# Mutating a minibinder against a Deinococci NYN domain-containing protein

The target, an NYN domain-containing protein from Deinococci: MVERVAVFIDGSNLYNGMRDNLTGTRVNLQEFVAQLVCKRHLVRTYYYNAPLTDDYDTERREGQQRFFESLSRIPYVTVRLGRLHRRFDGTLVEKGVDVAIAVESLSLAYENAYDTVLLVSGDGDYVQLVEAIKRKGKHVECAMFRNQSAGVLIEYADVFHPLDDLNWSKILF

The starting binder: SSRRKVEILIEIAAVEAGPQMDARKRAVLQRRIDALYARRLGDDPDVEVSEEERQAMMAEARRIVAEVLQ

Co-folded model of the target and the binder:
Amino acid sequence: MVERVAVFIDGSNLYNGMRDNLTGTRVNLQEFVAQLVCKRHLVRTYYYNAPLTDDYDTERREGQQRFFESLSRIPYVTVRLGRLHRRFDGTLVEKGVDVAIAVESLSLAYENAYDTVLLVSGDGDYVQLVEAIKRKGKHVECAMFRNQSAGVLIEYADVFHPLDDLNWSKILF
Amino acid sequence: SSRRKVEILIEIAAVEAGPQMDARKRAVLQRRIDALYARRLGDDPDVEVSEEERQAMMAEARRIVAEVLQ
Repeated sequence: MVERVAVFIDGSNLYNGMRDNLTGTRVNLQEFVAQLVCKRHLVRTYYYNAPLTDDYDTERREGQQRFFESLSRIPYVTVRLGRLHRRFDGTLVEKGVDVAIAVESLSLAYENAYDTVLLVSGDGDYVQLVEAIKRKGKHVECAMFRNQSAGVLIEYADVFHPLDDLNWSKILF
Repeated sequence: SSRRKVEILIEIAAVEAGPQMDARKRAVLQRRIDALYARRLGDDPDVEVSEEERQAMMAEARRIVAEVLQ
């Protein structure tokens, strides 16, 4: 039986990690995910980001939009952009990317949609999420650059994938 | 930030509770959590607080969730 892997990517965290560790930041997401998942079965990749604000010039905003559109053309990739979240009283509020990842990945664990979750982020705010997913009997892996590691998330995840070790010549554009 | 940690905590609790967290209870939960933010974070929801203060916020948030669900 082949292990079913769902990948959740904090897009801004990945961008910042690439900026700080690599010569470029333009990622071939399909190749990136393929290297992390390897011979396992990819269920789906969920990529989360938020659009650049009005503080950025038009060229950067349009470049980001073209990148997001290119991602949605990759098989089994779902792009989640920051959006209003409806409270139960009907009011709309904006939720952060990390909250969106937490809700969707845990809900999918409850639905038995995967055997393993692979979290691409160095953010320590996910420790509570990791513990909750483990309580559903799922394997939890994390992927981040070594210098993004606070040590805390690594202690809770079952497997750590240092992004430094990937074959970036095949991933960077 | 301390607010994001609380937000993750309450959303995890809502998923775990499933149907027990109906719309009325979720609205009560949100109102009480918003009051918690006002008391401990004031006007800047992204203010950083000490680890001790963060732990106190998290403990209070857990109590609020438990009370709403009982």

All structures and outcomes here are computational predictions, and none has been tested experimentally.

Variant 1. R4Y replaces Arg4, in the binder's first helix, which only grazes the target's Asp98 and Asp125. Predicted binding is reduced. Tyr4 makes marginal contact with the target's Gly96 and Asp98, and the binder shifts position. A neutral aromatic ring probably suits this acidic patch less well than a positive side chain.

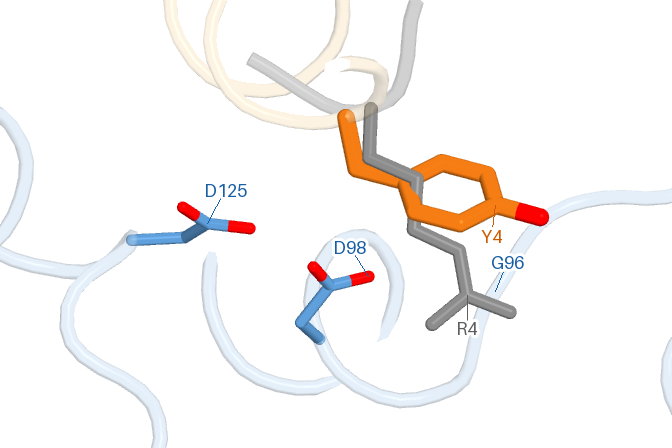
R4Y beside target Gly96, Asp98 and Asp125, with the old side chain gray, the new one orange and target residues blue. Throughout, dashed lines are the polar contacts of just the one model drawn; only those that persist from model to model count as bonds in the text.

Variant 2. A23E changes Ala23, in the binder's second helix, which sits just within reach of the target's Phe88. Predicted binding is unchanged. Glu23 packs against Phe88, and binder Arg4 settles against target Asp98, but these additions bring no evident benefit.

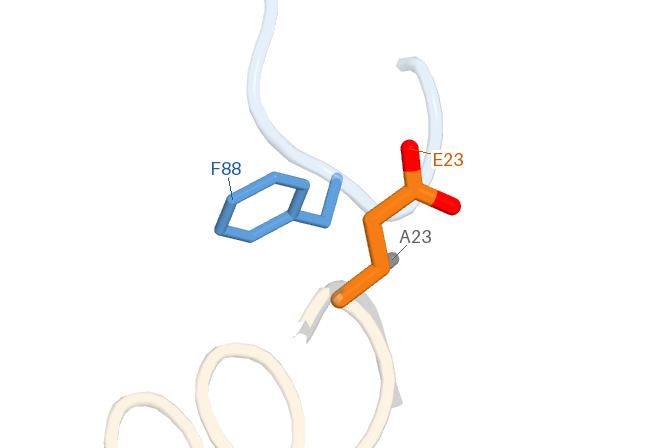
A23E beside target Phe88.

Variant 3. A23M puts a long, nonpolar side chain in place of the same alanine near target Phe88. Predicted affinity decreases. Met23 finds no stable contact with the target, although binder Arg4 again leans on target Asp98. The contacts do not explain the decline.

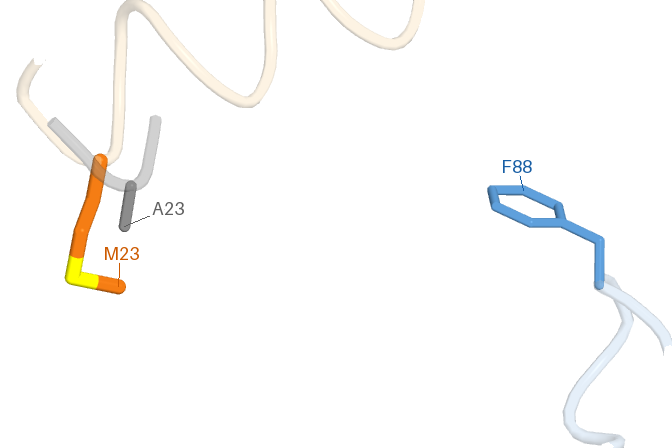
A23M beside target Phe88.

Variant 4. A23G removes the methyl group of Ala23, which brushes target Phe88. Predicted binding stays about the same. Gly23 has no lasting target contact, suggesting that the alanine's touch contributes little. The starting design remains the template, the best design so far, on which each variant is built.

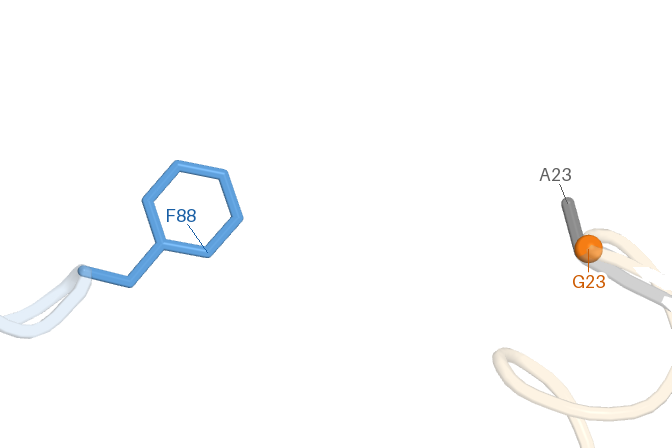
A23G beside target Phe88.

Variant 5. L9E replaces Leu9 in the binder's first helix, which lightly touches target Gln128. Predicted binding is improved, and this variant becomes the template. Glu9 packs against Gln128, whose amide is plausibly a better partner for a carboxylate than for leucine. Elsewhere, binder Arg4, Glu7 and Ile8 gain packing with target Asp98, Val99 and Ala102, respectively, while binder Glu11 loses Val99. Some of the benefit may therefore come from the helix seating differently.

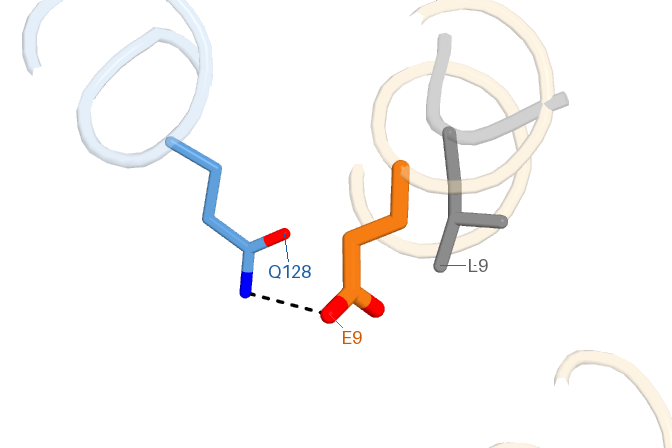
L9E beside target Gln128.

Variant 6. S1A alters the binder's first residue, a serine whose backbone hydrogen-bonds to target Asp125. Predicted affinity holds steady. Ala1 keeps no consistent contact with the target, so this bond at the tip of the chain appears dispensable.

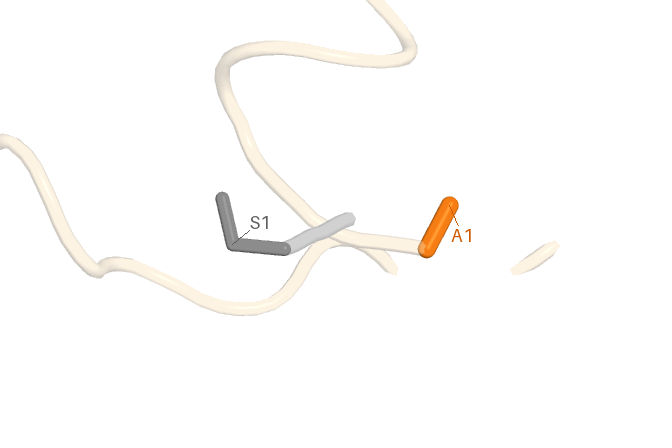
S1A, with the old binder laid onto the new pose and no target residue near enough to draw.

Variant 7. V15I and P19A arrive together in the binder's first helix, where Val15 rests on target Leu106 and Tyr110, and Pro19 on Tyr110. Predicted binding is stronger, and both mutations enter the template. Ile15 keeps valine's partners and also reaches target Val103, while Ala19 stays against Tyr110. The extra carbon of isoleucine may fill the hydrophobic surface better, and alanine generally suits a helix better than proline. Neither mutation is tried alone, so the credit cannot be divided.

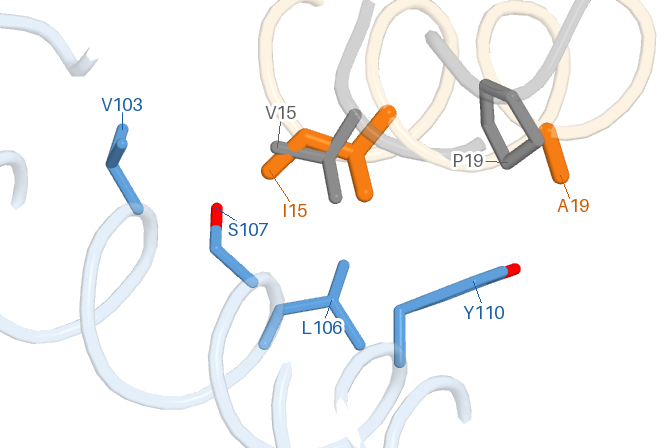
V15I and P19A beside target Val103, Leu106, Ser107 and Tyr110.

Variant 8. K5N replaces binder Lys5, which in the template lies against target Asp125. Predicted binding is essentially unchanged. Asn5 packs there too and adds a hydrogen bond, while binder Ala35 and Asp43 pick up target Phe88 and Arg87, respectively. However, binder Ser1 and Arg4 lose their bonds to Asp125, and binder Ile12 leaves target Ala132. The gains and losses may cancel.

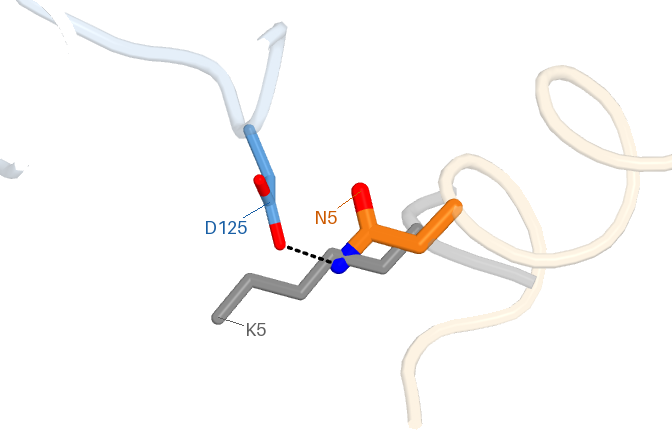
K5N beside target Asp125.

Variant 9. E16D shortens binder Glu16, which forms a salt bridge with target Arg135. Predicted affinity stays level. Asp16 preserves the bridge and adds a hydrogen bond to target Tyr110, so either length of acid seems to fit.

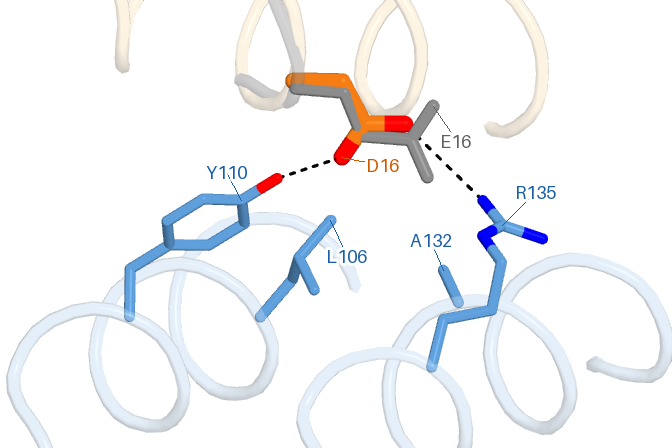
E16D beside target Leu106, Tyr110, Ala132 and Arg135.

Variant 10. E11D and R26S change both binder helices. Glu11 forms salt bridges with target Arg87 and Lys95 and packs against Val103, whereas Arg26 has no stable target contact. The pair is predicted to diminish binding. Asp11 keeps Lys95 and Val103 but loses Arg87, and Ser26 stays clear of the target. Binder Ser1 loses its bond to target Asp125, and binder Arg4 gives up its bridges to Asp123 and Asp125 and approaches the like-charged target Arg83. This variant alone cannot show which mutation is responsible.

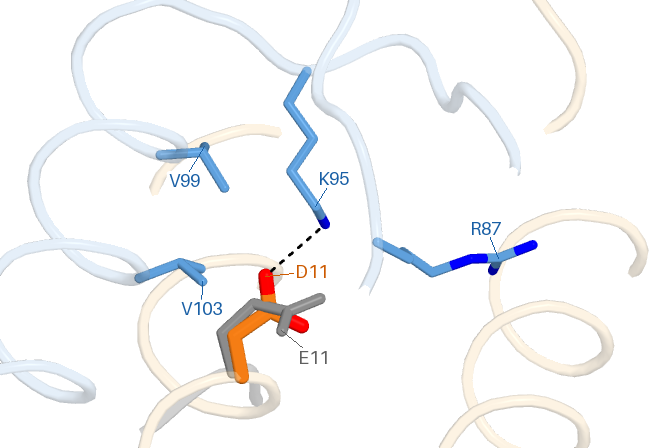
E11D beside target Arg87, Lys95, Val99 and Val103.

Variant 11. E11D now comes alone, shortening the binder glutamate that links target Arg87 and Lys95. Predicted binding is weaker, so this mutation is costly even without R26S. The Arg87 bridge disappears again, as do the same bonds from binder Ser1 and Arg4. Aspartate has the same charge but one less methylene, and is probably too short to serve both basic residues.

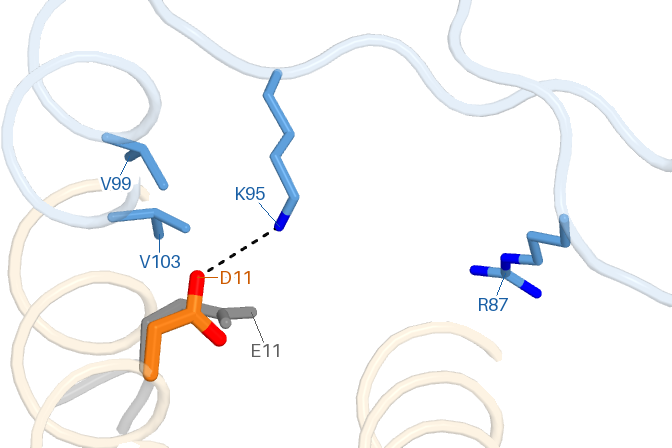
E11D beside target Arg87, Lys95, Val99 and Val103.

Variant 12. E16Q neutralizes the binder glutamate paired with target Arg135. There is no appreciable change in predicted binding. Gln16 only skims target Tyr110, Ala132 and Arg135. Binder Arg4 also loses its bridges to target Asp123 and Asp125, and binder Ile12 its contact with Ala132. Evidently a salt bridge can appear in a model without contributing much.

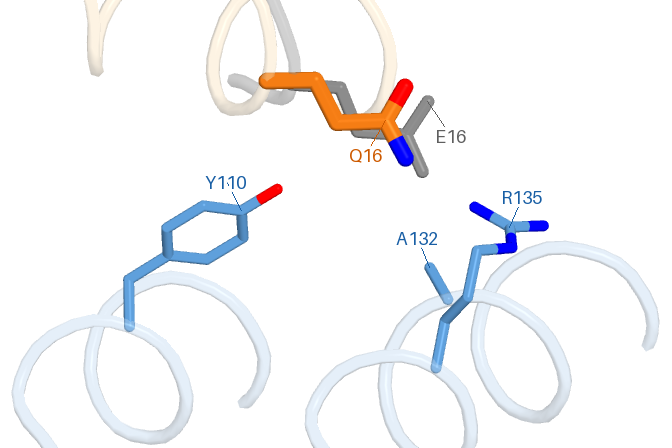
E16Q beside target Tyr110, Ala132 and Arg135.

Variant 13. Q30W replaces Gln30 in the binder's second helix, which packs against target Arg87 and hydrogen-bonds to it. Predicted affinity falls. Trp30 retains the packing but not the bond, probably because indole has no counterpart to glutamine's accepting oxygen. Binder Glu7 and Tyr37 gain contacts with target Lys95, while binder Arg4 and Ile12 lose the same contacts as in variant 12. Those losses were tolerated there, which points toward the missing hydrogen bond or the ring's bulk.

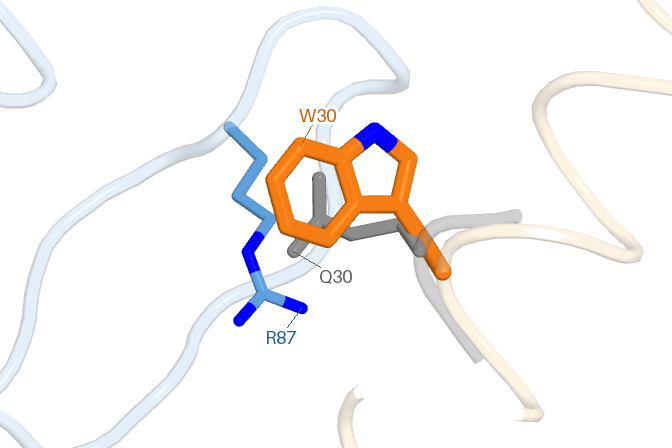
Q30W beside target Arg87.

Variant 14. E7R reverses the charge of binder Glu7, which lies against target Val99. Predicted binding is reduced. Arg7 keeps that packing and even adds a hydrogen bond to the backbone of target Glu94, so the contacts alone do not account for the result. A positive charge near target Lys95 may be unfavorable.

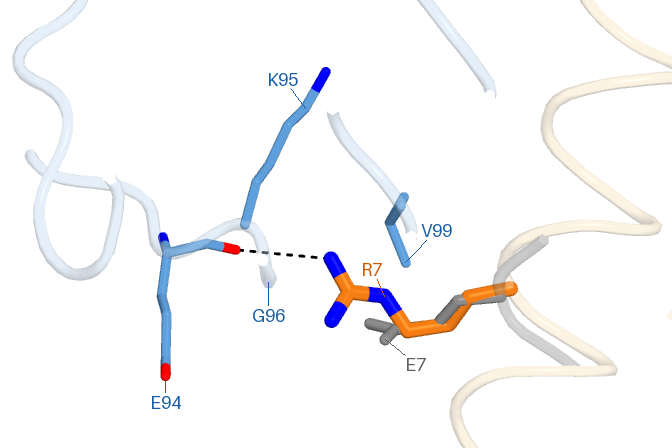
E7R beside target Glu94, Lys95, Gly96 and Val99.

Variant 15. A19I enlarges binder Ala19, which rests on target Tyr110. This mutation is predicted to weaken binding. Ile19 touches the same ring and gains no new partner, while the hydrogen bond to target Asp125 passes from binder Ser1 to Ser2. The contacts give no clear cause, though a β-branched side chain may fit this end of the helix less comfortably than alanine.

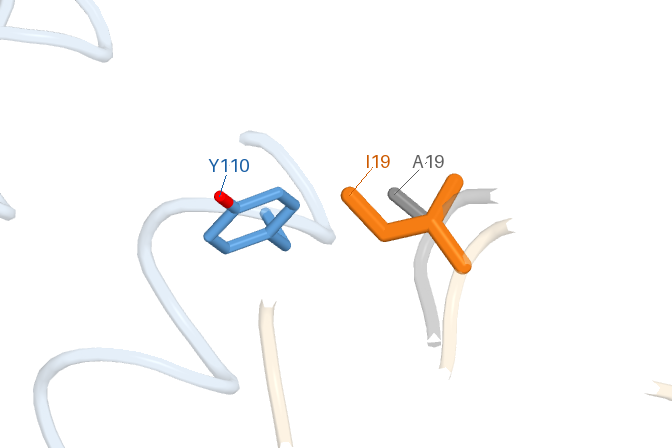
A19I beside target Tyr110.

Variant 16. R4Y and E11F place aromatic rings at two charged binder positions. In the current template, Arg4 forms salt bridges with target Asp98, Asp123 and Asp125, and Glu11 with target Arg87 and Lys95. Predicted affinity decreases sharply. Tyr4 only grazes its surroundings, and Phe11 packs against target Val99 and Val103 with no charge to offer. The binder shifts, its Ile8 leaving target Val99 and its Ala19 leaving Tyr110, and new contacts such as binder Asp34 with target Lys95 do not compensate. Losing both sets of charge pairs is the likely cause, though each mutation's share is unknown.

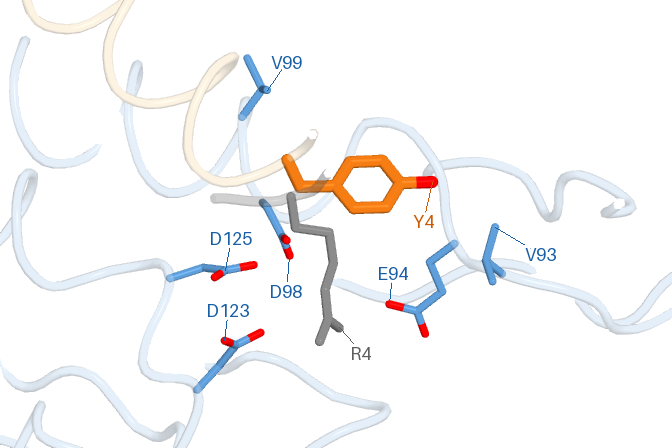
R4Y beside target Val93, Glu94, Asp98, Val99, Asp123 and Asp125.

Variant 17. E7Q removes the charge from binder Glu7, which packs against target Val99. Predicted binding is about the same. Gln7 keeps the packing, although binder Arg4 loses its bridge to target Asp123. Taken with E7R, this suggests that position 7 can do without a negative charge but is ill suited to arginine.

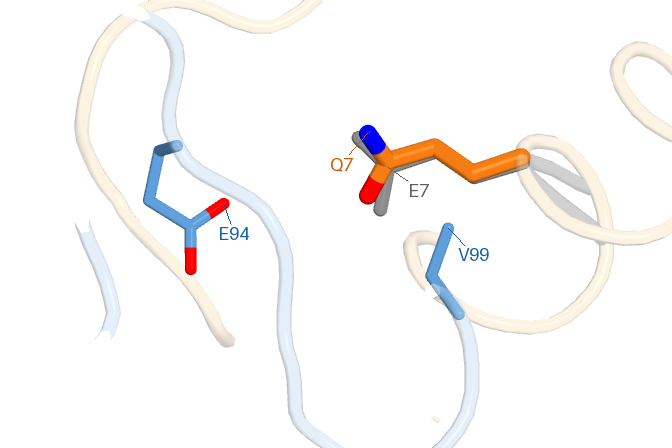
E7Q beside target Glu94 and Val99.

Variant 18. E11Q and A27E replace binder Glu11, the partner of target Arg87 and Lys95, and binder Ala27, which just reaches target Asp89. Predicted binding is weaker. Gln11 still packs against target Val103 but forms neither salt bridge, and Glu27 makes no steady contact. The lost bridges fit the other results at position 11, but an acid placed near Asp89 could also contribute.

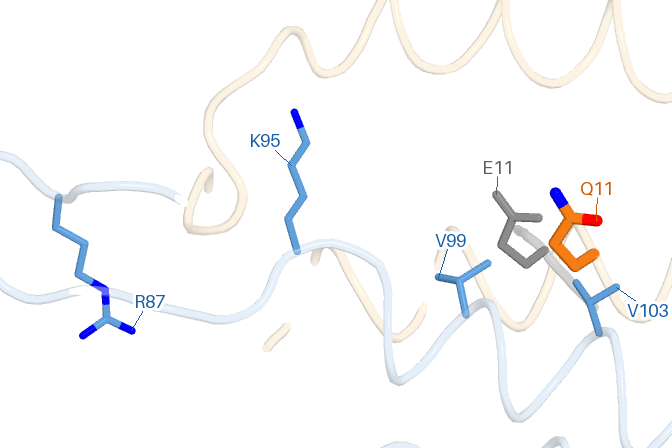
E11Q beside target Arg87, Lys95, Val99 and Val103.

The best design overall is variant 7, carrying L9E, V15I and P19A. Its interface is modelled with confidence, and its predicted binding is far stronger than that of the starting design.

Its sequence: SSRRKVEIEIEIAAIEAGAQMDARKRAVLQRRIDALYARRLGDDPDVEVSEEERQAMMAEARRIVAEVLQ

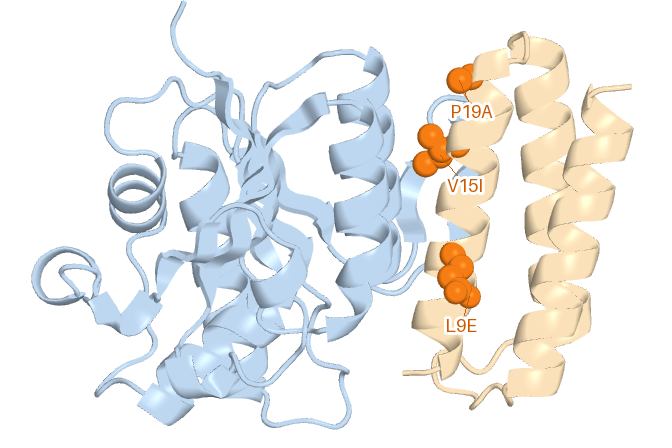
The final complex, with the target pale blue, the binder pale orange and side chains that differ from the start as orange spheres.

For this target, the predictions favor a helix that lays aliphatic side chains along the target's hydrophobic strip from Val99 to Tyr110 and the adjoining Leu129. Binder Ile8, Ile12 and Ile15 fill this role, although positions 8 and 12 are never varied. Isoleucine at 15 is favored in combination with a small alanine at 19, against target Tyr110.

Around this core, the predictions favor matched polar residues on the binder: arginine at 4 for the target's acidic patch, glutamate at 9 for Gln128, and a full-length glutamate at 11 for Arg87 and Lys95. From the second helix, binder Gln30 hydrogen-bonds to target Arg87 and binder Asp34 forms a salt bridge with it. Binder positions 1, 5 and 16 tolerate the mutations tried.

The predictions argue against tyrosine at 4, arginine at 7, isoleucine at 19, methionine at 23 and tryptophan at 30. Every variant that shortens or neutralizes binder Glu11 also has weaker predicted binding, so both its reach and its charge look worth preserving.